Interviewer: The target is 8-oxo-dGTP diphosphatase, with the sequence MVGAAILDSVEQPTRVLAAQRAYPPALSGLWEFPGGKQEPGESAQDALVRECREELDVDVVLLDEVTPPAPEGWPLAGTAVMRVFVAVVTDAPTMDDAAGDPEALVRVGEDHLAVRWLPLADPAQILGLPWIPADLPIVAALLEMLRTE

The starting minibinder is QNKKSFKKFIRKEKLKQFLKIFEFFSEKIDEAIENGESEDDIKELIEIYIEQMEELINFLKIYFKKQ

Predicted starting complex, target first:
Amino acid sequence: MVGAAILDSVEQPTRVLAAQRAYPPALSGLWEFPGGKQEPGESAQDALVRECREELDVDVVLLDEVTPPAPEGWPLAGTAVMRVFVAVVTDAPTMDDAAGDPEALVRVGEDHLAVRWLPLADPAQILGLPWIPADLPIVAALLEMLRTE
Amino acid sequence: QNKKSFKKFIRKEKLKQFLKIFEFFSEKIDEAIENGESEDDIKELIEIYIEQMEELINFLKIYFKKQ
């Protein structure tokens, strides 16, 4: 599995995108990083670019990986693992001022009920979403990574 | 000073998440029962819920040093 922590800008990010799950019904309404499964013969990077295009209708550039606790990735339910990459939308209008309709930068596909751009300056708002439990450690690690001085 | 307290803030917010997700799954189970779903379907839902709660418990153990 691969997931994207999509930021609104490369140089001065102010927001991160979260996506609200539509599936399965048991998990519908919980929040996650957008992404999906790698196809056979597909790199993690190529899979994530493809998934962002399919799910959100955006082209992204991948940046650093959110460092997992083990080389294989962040643990998911069962034996599955996920790798999460910081990403930015390419050639899109900037969201530096975070005005108007920030959801207009992406288009929500069938896999999600909604998306939300969350302010990096307010970690309580980000952590306050009902995240998929497996994603919560990753959200915390992302916030620590982005607060590095 | 916010930098020194940021890890404590993260720990506190993680604990609040446990309660929020627990409530979320409780409501899902209540809805399934009220909608007359079969016992097998409700059991499958509970199994998914237990799996998700195990991940939250493991998360808390690591960050609050209970193990």

Designer: All the structures and outcomes here come from prediction, not from experiment.

Interviewer: The first round swaps binder Glu44 to Asp. Is that a better, worse or equivalent binder?

Designer: Equivalent, by prediction. Neither side chain makes lasting contact with the target from this spot on helix 2, and the charge is conserved. The starting design stays the parent, the best so far, on which the next round builds.

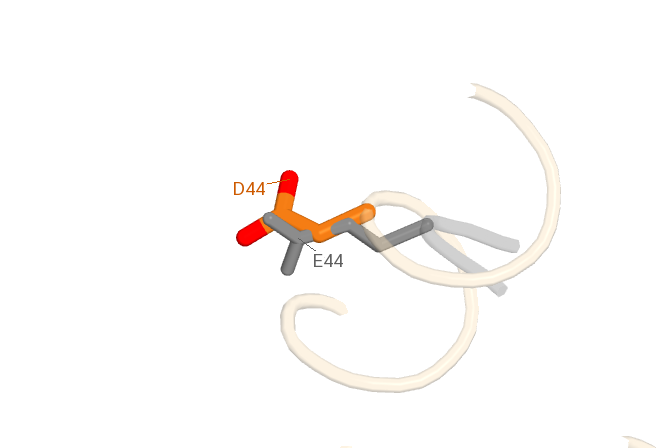
Glu44 to Asp, with the old side chain gray and the new one orange; target residues, blue in these close-ups, are too distant to appear. Here and below, any dashes link polar atoms that lie close in one sampled model; the text goes by what most predictions agree on, which may be fewer bonds.

Interviewer: Would you expect Phe6 to Trp, Phe25 to Val and Glu55 to Lys to destabilise the complex?

Designer: Yes, it is likely destabilised. In the parent, Phe6 lies against target Pro123, Leu143, Glu144 and Arg147, Phe25 against Leu30, and Glu55 against Pro133. The variant cannot be placed reliably, so its contacts can't tell us which swap hurts. We keep the parent.

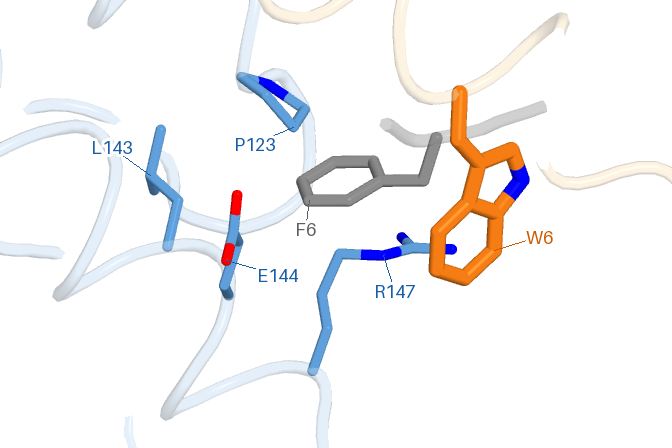
Phe6 to Trp, overlaid on the parent's pose, by target Pro123, Leu143, Glu144 and Arg147.

Interviewer: How should Phe24 to Leu, Ile48 to Met and Gln52 to Tyr rank against the parent?

Designer: Below it in predicted binding. The original residues cover one stretch of the target: Phe24 meets Gly29 and Leu30, Ile48 meets Ala26, and Gln52 meets Leu27 and also Pro133. Reshaping all three may spoil that fit, but the variant's placement is too uncertain to say.

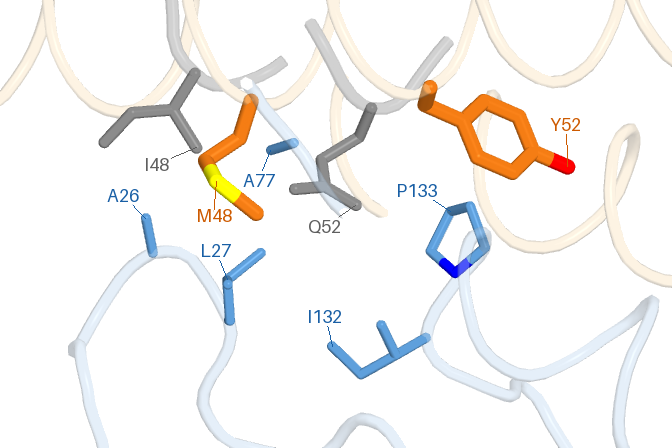
Gln52 to Tyr and Ile48 to Met, overlaid on the parent's pose, near target Ala26, Leu27 and Pro133.

Interviewer: Could Glu13 to His, Gln17 to Glu and Gln52 to Lys weaken the interaction?

Designer: Yes, they likely weaken it, and again no dependable binding mode emerges. In the parent, Glu13 rests on target Leu127, and Gln17 hydrogen-bonds to the backbone of Leu127 and Leu129. Glutamate cannot donate hydrogen bonds as glutamine does, which is one possible cost among three swaps. None is kept.

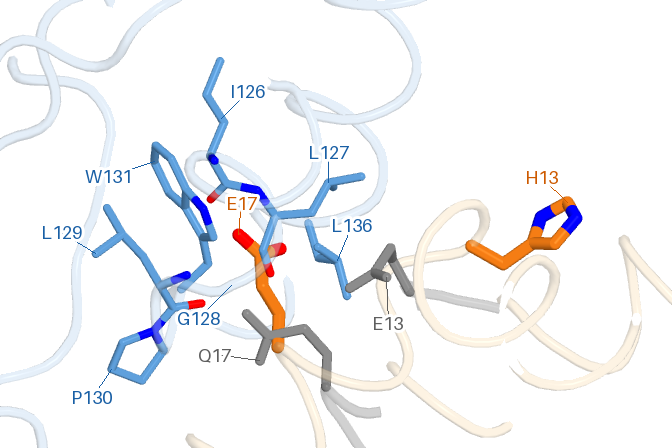
Gln17 to Glu and Glu13 to His, overlaid on the parent's pose, near target Leu127, Leu129 and Leu136.

Interviewer: What does Glu55 to Leu do to target engagement?

Designer: It probably strengthens it. This helix 2 position moves from target Pro133 to Leu76 and Ala77. Those neighbours are all nonpolar, so leucine presumably suits them better than a carboxylate, which is costly to take out of water. This becomes the parent.

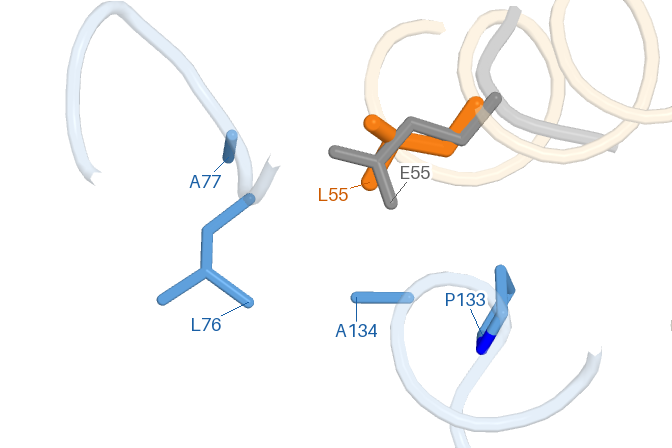
Glu55 to Leu, with target Leu76, Ala77, Pro133 and Ala134.

Interviewer: Evaluate Gln17 to Asn: better, worse or equivalent?

Designer: Predicted to be equivalent. The shorter amide on helix 1 keeps the hydrogen bond to target Leu129's backbone and the contact with Leu136, and adds a backbone bond at Leu127. Binder Ile10 gains contacts while Lys20 and Phe25 lose some, so the changes may cancel. Gln17 stays.

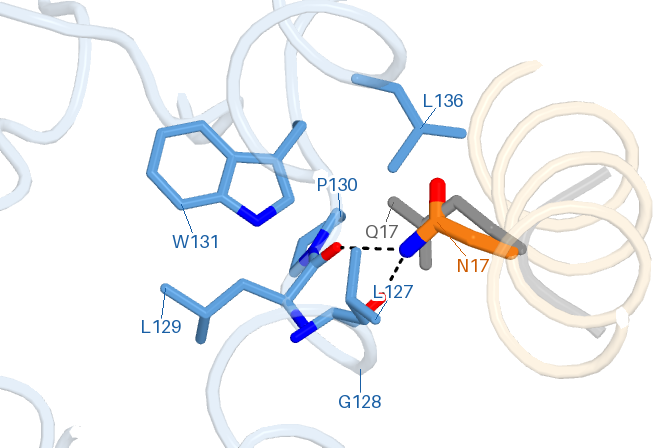
Gln17 to Asn, with target Leu127, Leu129 and Leu136.

Interviewer: Would Gln1 to Met and Lys20 to Arg destabilise the complex?

Designer: No, stability likely stays the same. At the binder's tip, Met1 only grazes target Arg147, which Gln1 rests against. Arg20 retains lysine's backbone hydrogen bond to Gly128 and its contact with Pro130, adding a bond to Leu127's backbone. Either long, basic side chain seems to serve, and the parent stands.

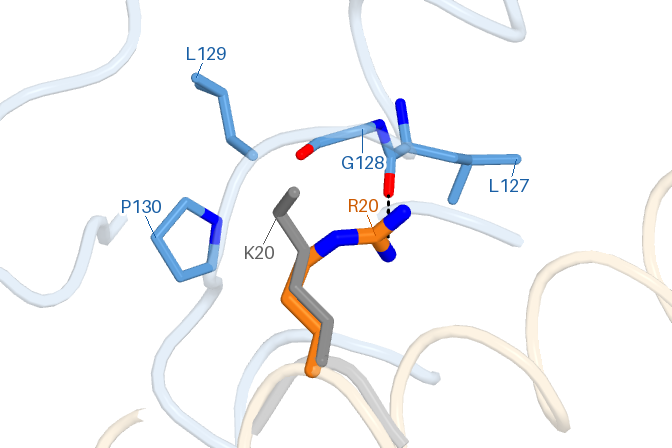
Lys20 to Arg, with target Leu127, Gly128 and Pro130.

Interviewer: Where do Gln17 to Arg, Leu45 to Phe and Phe59 to Asn rank?

Designer: Level with the parent, as modelled. Arg17 bonds to the backbone of target Gly128 instead of Leu129, apparently displacing binder Lys20. Phe45 reaches target Pro25 as well as Ala26, while the smaller Asn59 keeps Pro137 but loses Leu136. Gains may offset losses, and nothing carries forward.

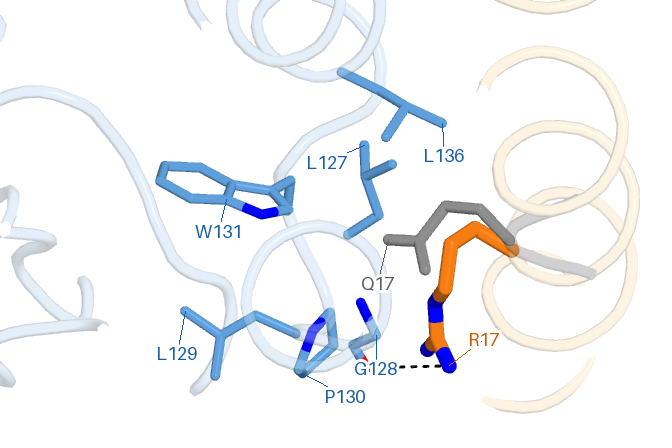
Gln17 to Arg, with target Gly128, Leu129, Pro130 and Leu136.

Interviewer: Could Phe9 to Leu, Lys14 to Tyr and Ile48 to Thr weaken the interaction?

Designer: Unlikely; they should strengthen it. Leu9 holds the same contacts with target Pro123 and Ala124. Lys14 only brushes Ala140, whereas Tyr14 lies across Leu136 and Ala140, and Thr48 adds Leu27 to the existing Ala26 contact. A ring covering nonpolar surface is an appealing explanation, but the credit belongs to the group. All three enter the parent.

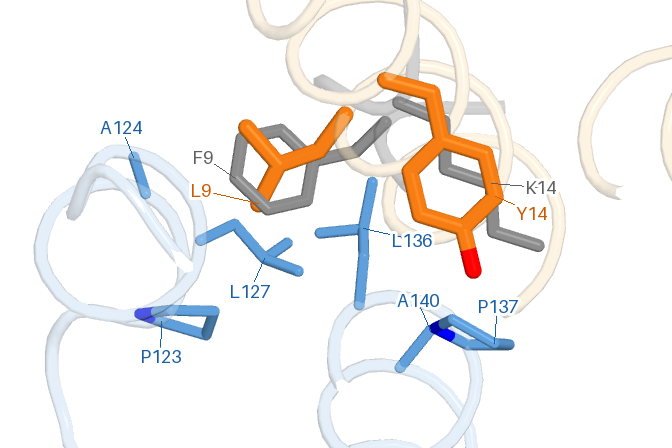
Phe9 to Leu and Lys14 to Tyr, with target Pro123, Ala124, Leu136 and Ala140.

Interviewer: Predict the consequence of Leu45 to Trp for engagement.

Designer: Probably no change. Like phenylalanine earlier, tryptophan extends from target Ala26 to Pro25, while a few contacts reshuffle elsewhere. The position seems to have room for bulk without rewarding it, so Leu45 remains.

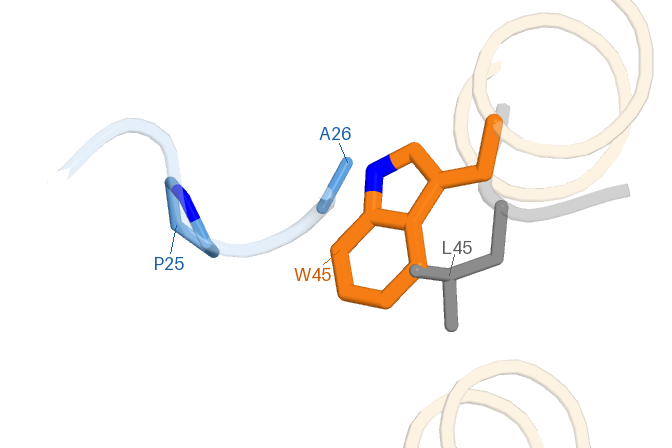
Leu45 to Trp, with target Pro25 and Ala26.

Interviewer: With Phe6 to Met, Phe25 to Leu and Gln52 to Phe, is the binder better, worse or equivalent?

Designer: Far worse, by prediction, with no trustworthy placement on the target. Phe25 only skims target Ala26 and Leu27 in this parent. Suspicion therefore falls more on removing the Phe6 ring from its site around Pro123 and Leu143, or on forcing a ring in at 52, beside Leu27 and Pro133. We can't separate them, and all are discarded.

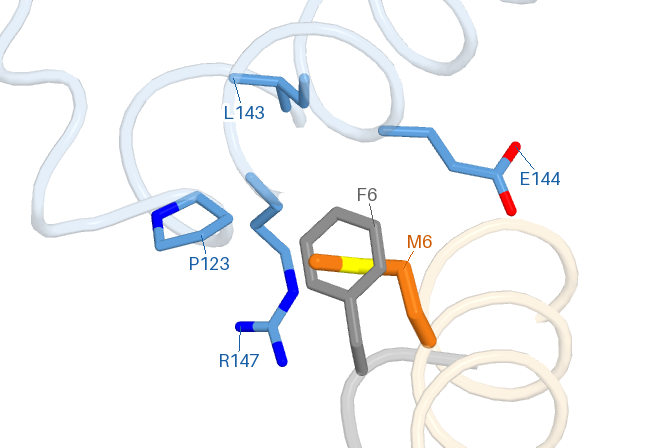
Phe6 to Met, with target Pro123, Leu143, Glu144 and Arg147.

Interviewer: Would you expect Tyr14 to Asp, Leu56 to Ile and Phe59 to Tyr to destabilise the complex?

Designer: Yes, that is likely. Asp14 loses target Ala140 and puts a charge beside Leu136, plausibly a poor match. Ile56 still meets Pro133, and Tyr59 keeps Pro137 while gaining a hydrogen bond to Pro75's backbone. Meanwhile binder Phe6 slips off Leu143 and Glu144. The new bond evidently doesn't compensate, and the parent is retained.

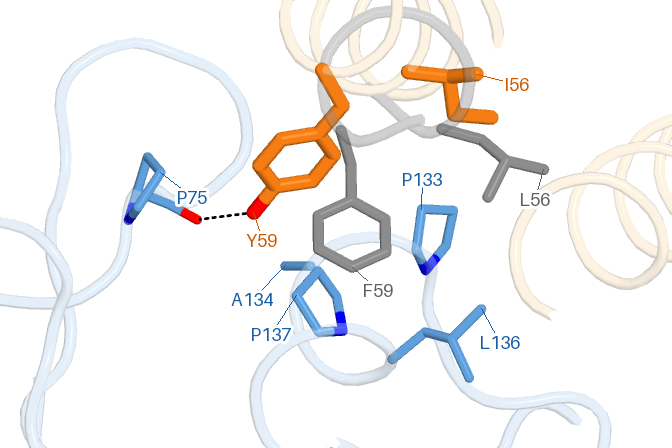
Phe59 to Tyr and Leu56 to Ile, with target Pro75, Pro133 and Pro137.

Interviewer: How should Leu56 to Phe rank against the parent?

Designer: Far above it in predicted binding. Leucine reaches only target Pro133, but phenylalanine spans Pro133, Leu136 and Pro137. Aromatic faces sit well on proline rings, and this one probably fills a nonpolar patch that was underused. Binder Tyr14 also reaches Pro137, and Gln17 trades its backbone partners for Trp131. This is the new parent.

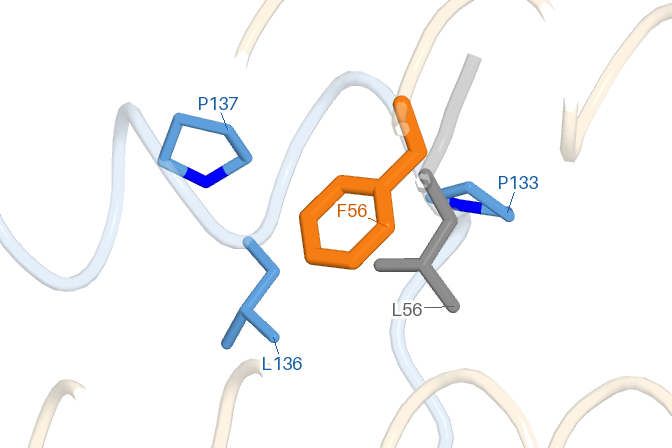
Leu56 to Phe, with target Pro133, Leu136 and Pro137.

Interviewer: Could Asn2 to Asp, Phe6 to Ile and Phe59 to Val weaken the interaction?

Designer: Yes, they likely weaken it greatly. Asp2 gains a hydrogen bond to target Arg147 through its own backbone, and Val59 still touches Pro137. But Ile6 holds only Pro123 and Arg147, giving up Leu143 and Glu144. Lost coverage there is my leading guess, though the swap isn't isolated. The parent stays.

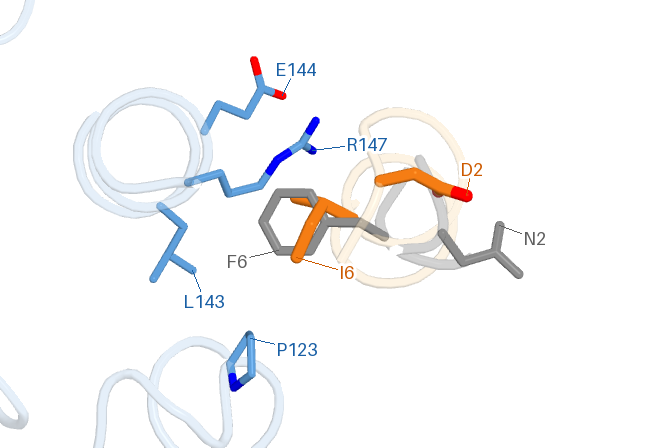
Phe6 to Ile and Asn2 to Asp, with target Pro123, Leu143, Glu144 and Arg147.

Interviewer: What happens to engagement with Ile10 to Arg, Leu45 to Glu and Gln52 to Glu?

Designer: It probably becomes much weaker. Arg10 forms a salt bridge with target Glu144, but leaves Ala140 and approaches the like-charged Arg147. Binder Phe6 loses Leu143 and Glu144, perhaps crowded out. Glu45 puts a charge against target Ala26, while Glu52 keeps Pro133, trades Leu27 for Ala77 and bonds to Ala134's backbone. We drop the set.

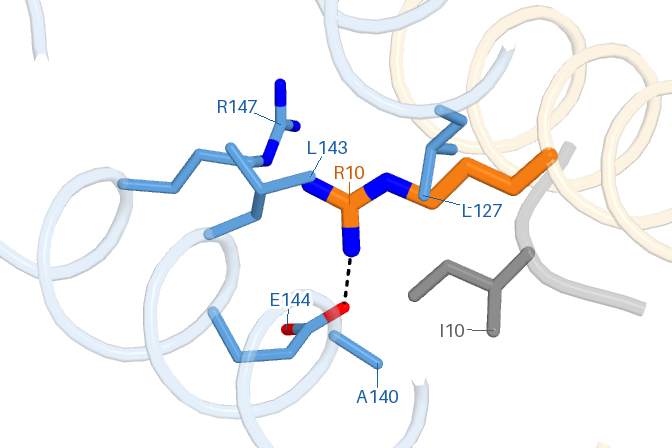
Ile10 to Arg, with target Leu127, Ala140, Leu143, Glu144 and Arg147.

Interviewer: Evaluate Gln1 to Met with Gln52 to Glu: better, worse or equivalent?

Designer: Predicted to be better, so both are kept. Met1 gains just a glancing contact with target Arg147, and Glu52 retains Pro133 but loses Leu27. Elsewhere, binder Lys28 meets target Ala26 and binder Glu51 bonds to Gly78's backbone. The contacts don't clearly explain the gain. It does suggest that the previous round's trouble lay with Arg10 or Glu45.

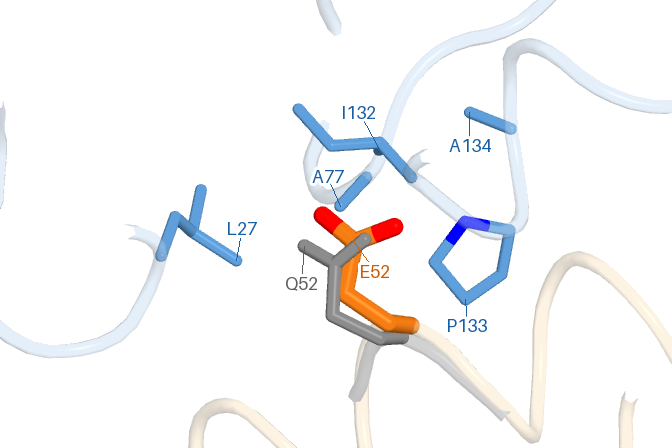
Gln52 to Glu, with target Leu27, Ala77 and Pro133.

Interviewer: Which design is best overall?

Designer: That one, predicted to bind far better than the start, with a confidently modelled interface. It carries Met1, Leu9, Tyr14, Thr48, Glu52, Leu55 and Phe56, and reads MNKKSFKKLIRKEYLKQFLKIFEFFSEKIDEAIENGESEDDIKELIETYIEEMELFINFLKIYFKKQ

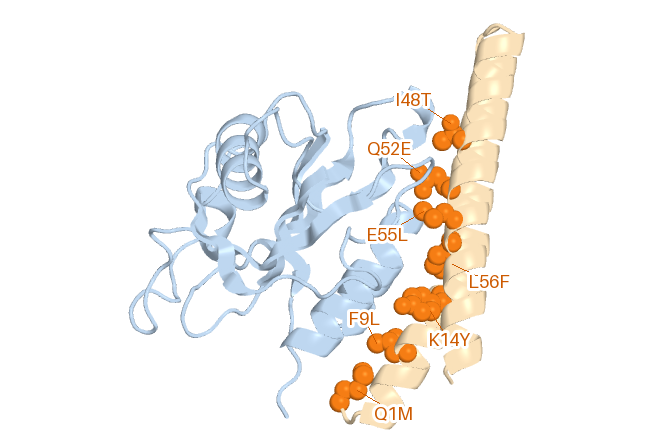
The final complex, with the target pale blue, the binder pale orange and side chains that differ from the start as orange spheres.

Interviewer: So what does this target want from a binder?

Designer: The predictions favor nonpolar coverage from both helices. The clearest evidence, from single swaps, is for phenylalanine at binder 56, across target Pro133, Leu136 and Pro137, and leucine at 55, beside target Leu76. On helix 1 they favor keeping Phe6 against target Pro123 and Leu143, since every set replacing it fares worse. Leu9, Ile10 and Tyr14 continue that nonpolar face, on less direct evidence.

Binder positions 17 and 20 suit hydrogen-bond donors facing the target backbone from Leu127 to Trp131, with some freedom in length. Phe24, Lys28 and Thr48 cover the target's Pro25 to Leu30 stretch. Glutamate is accommodated at binder 52, while extra bulk at 45 or a shorter acid at 44 brings no predicted benefit.

The things to avoid, though seen only in combined swaps, are arginine at 10, acids at 14, 17 or 45, and rings or lysine at 52. In these predictions, a new salt bridge or hydrogen bond does not rescue a design in which Phe6's site is left partly uncovered.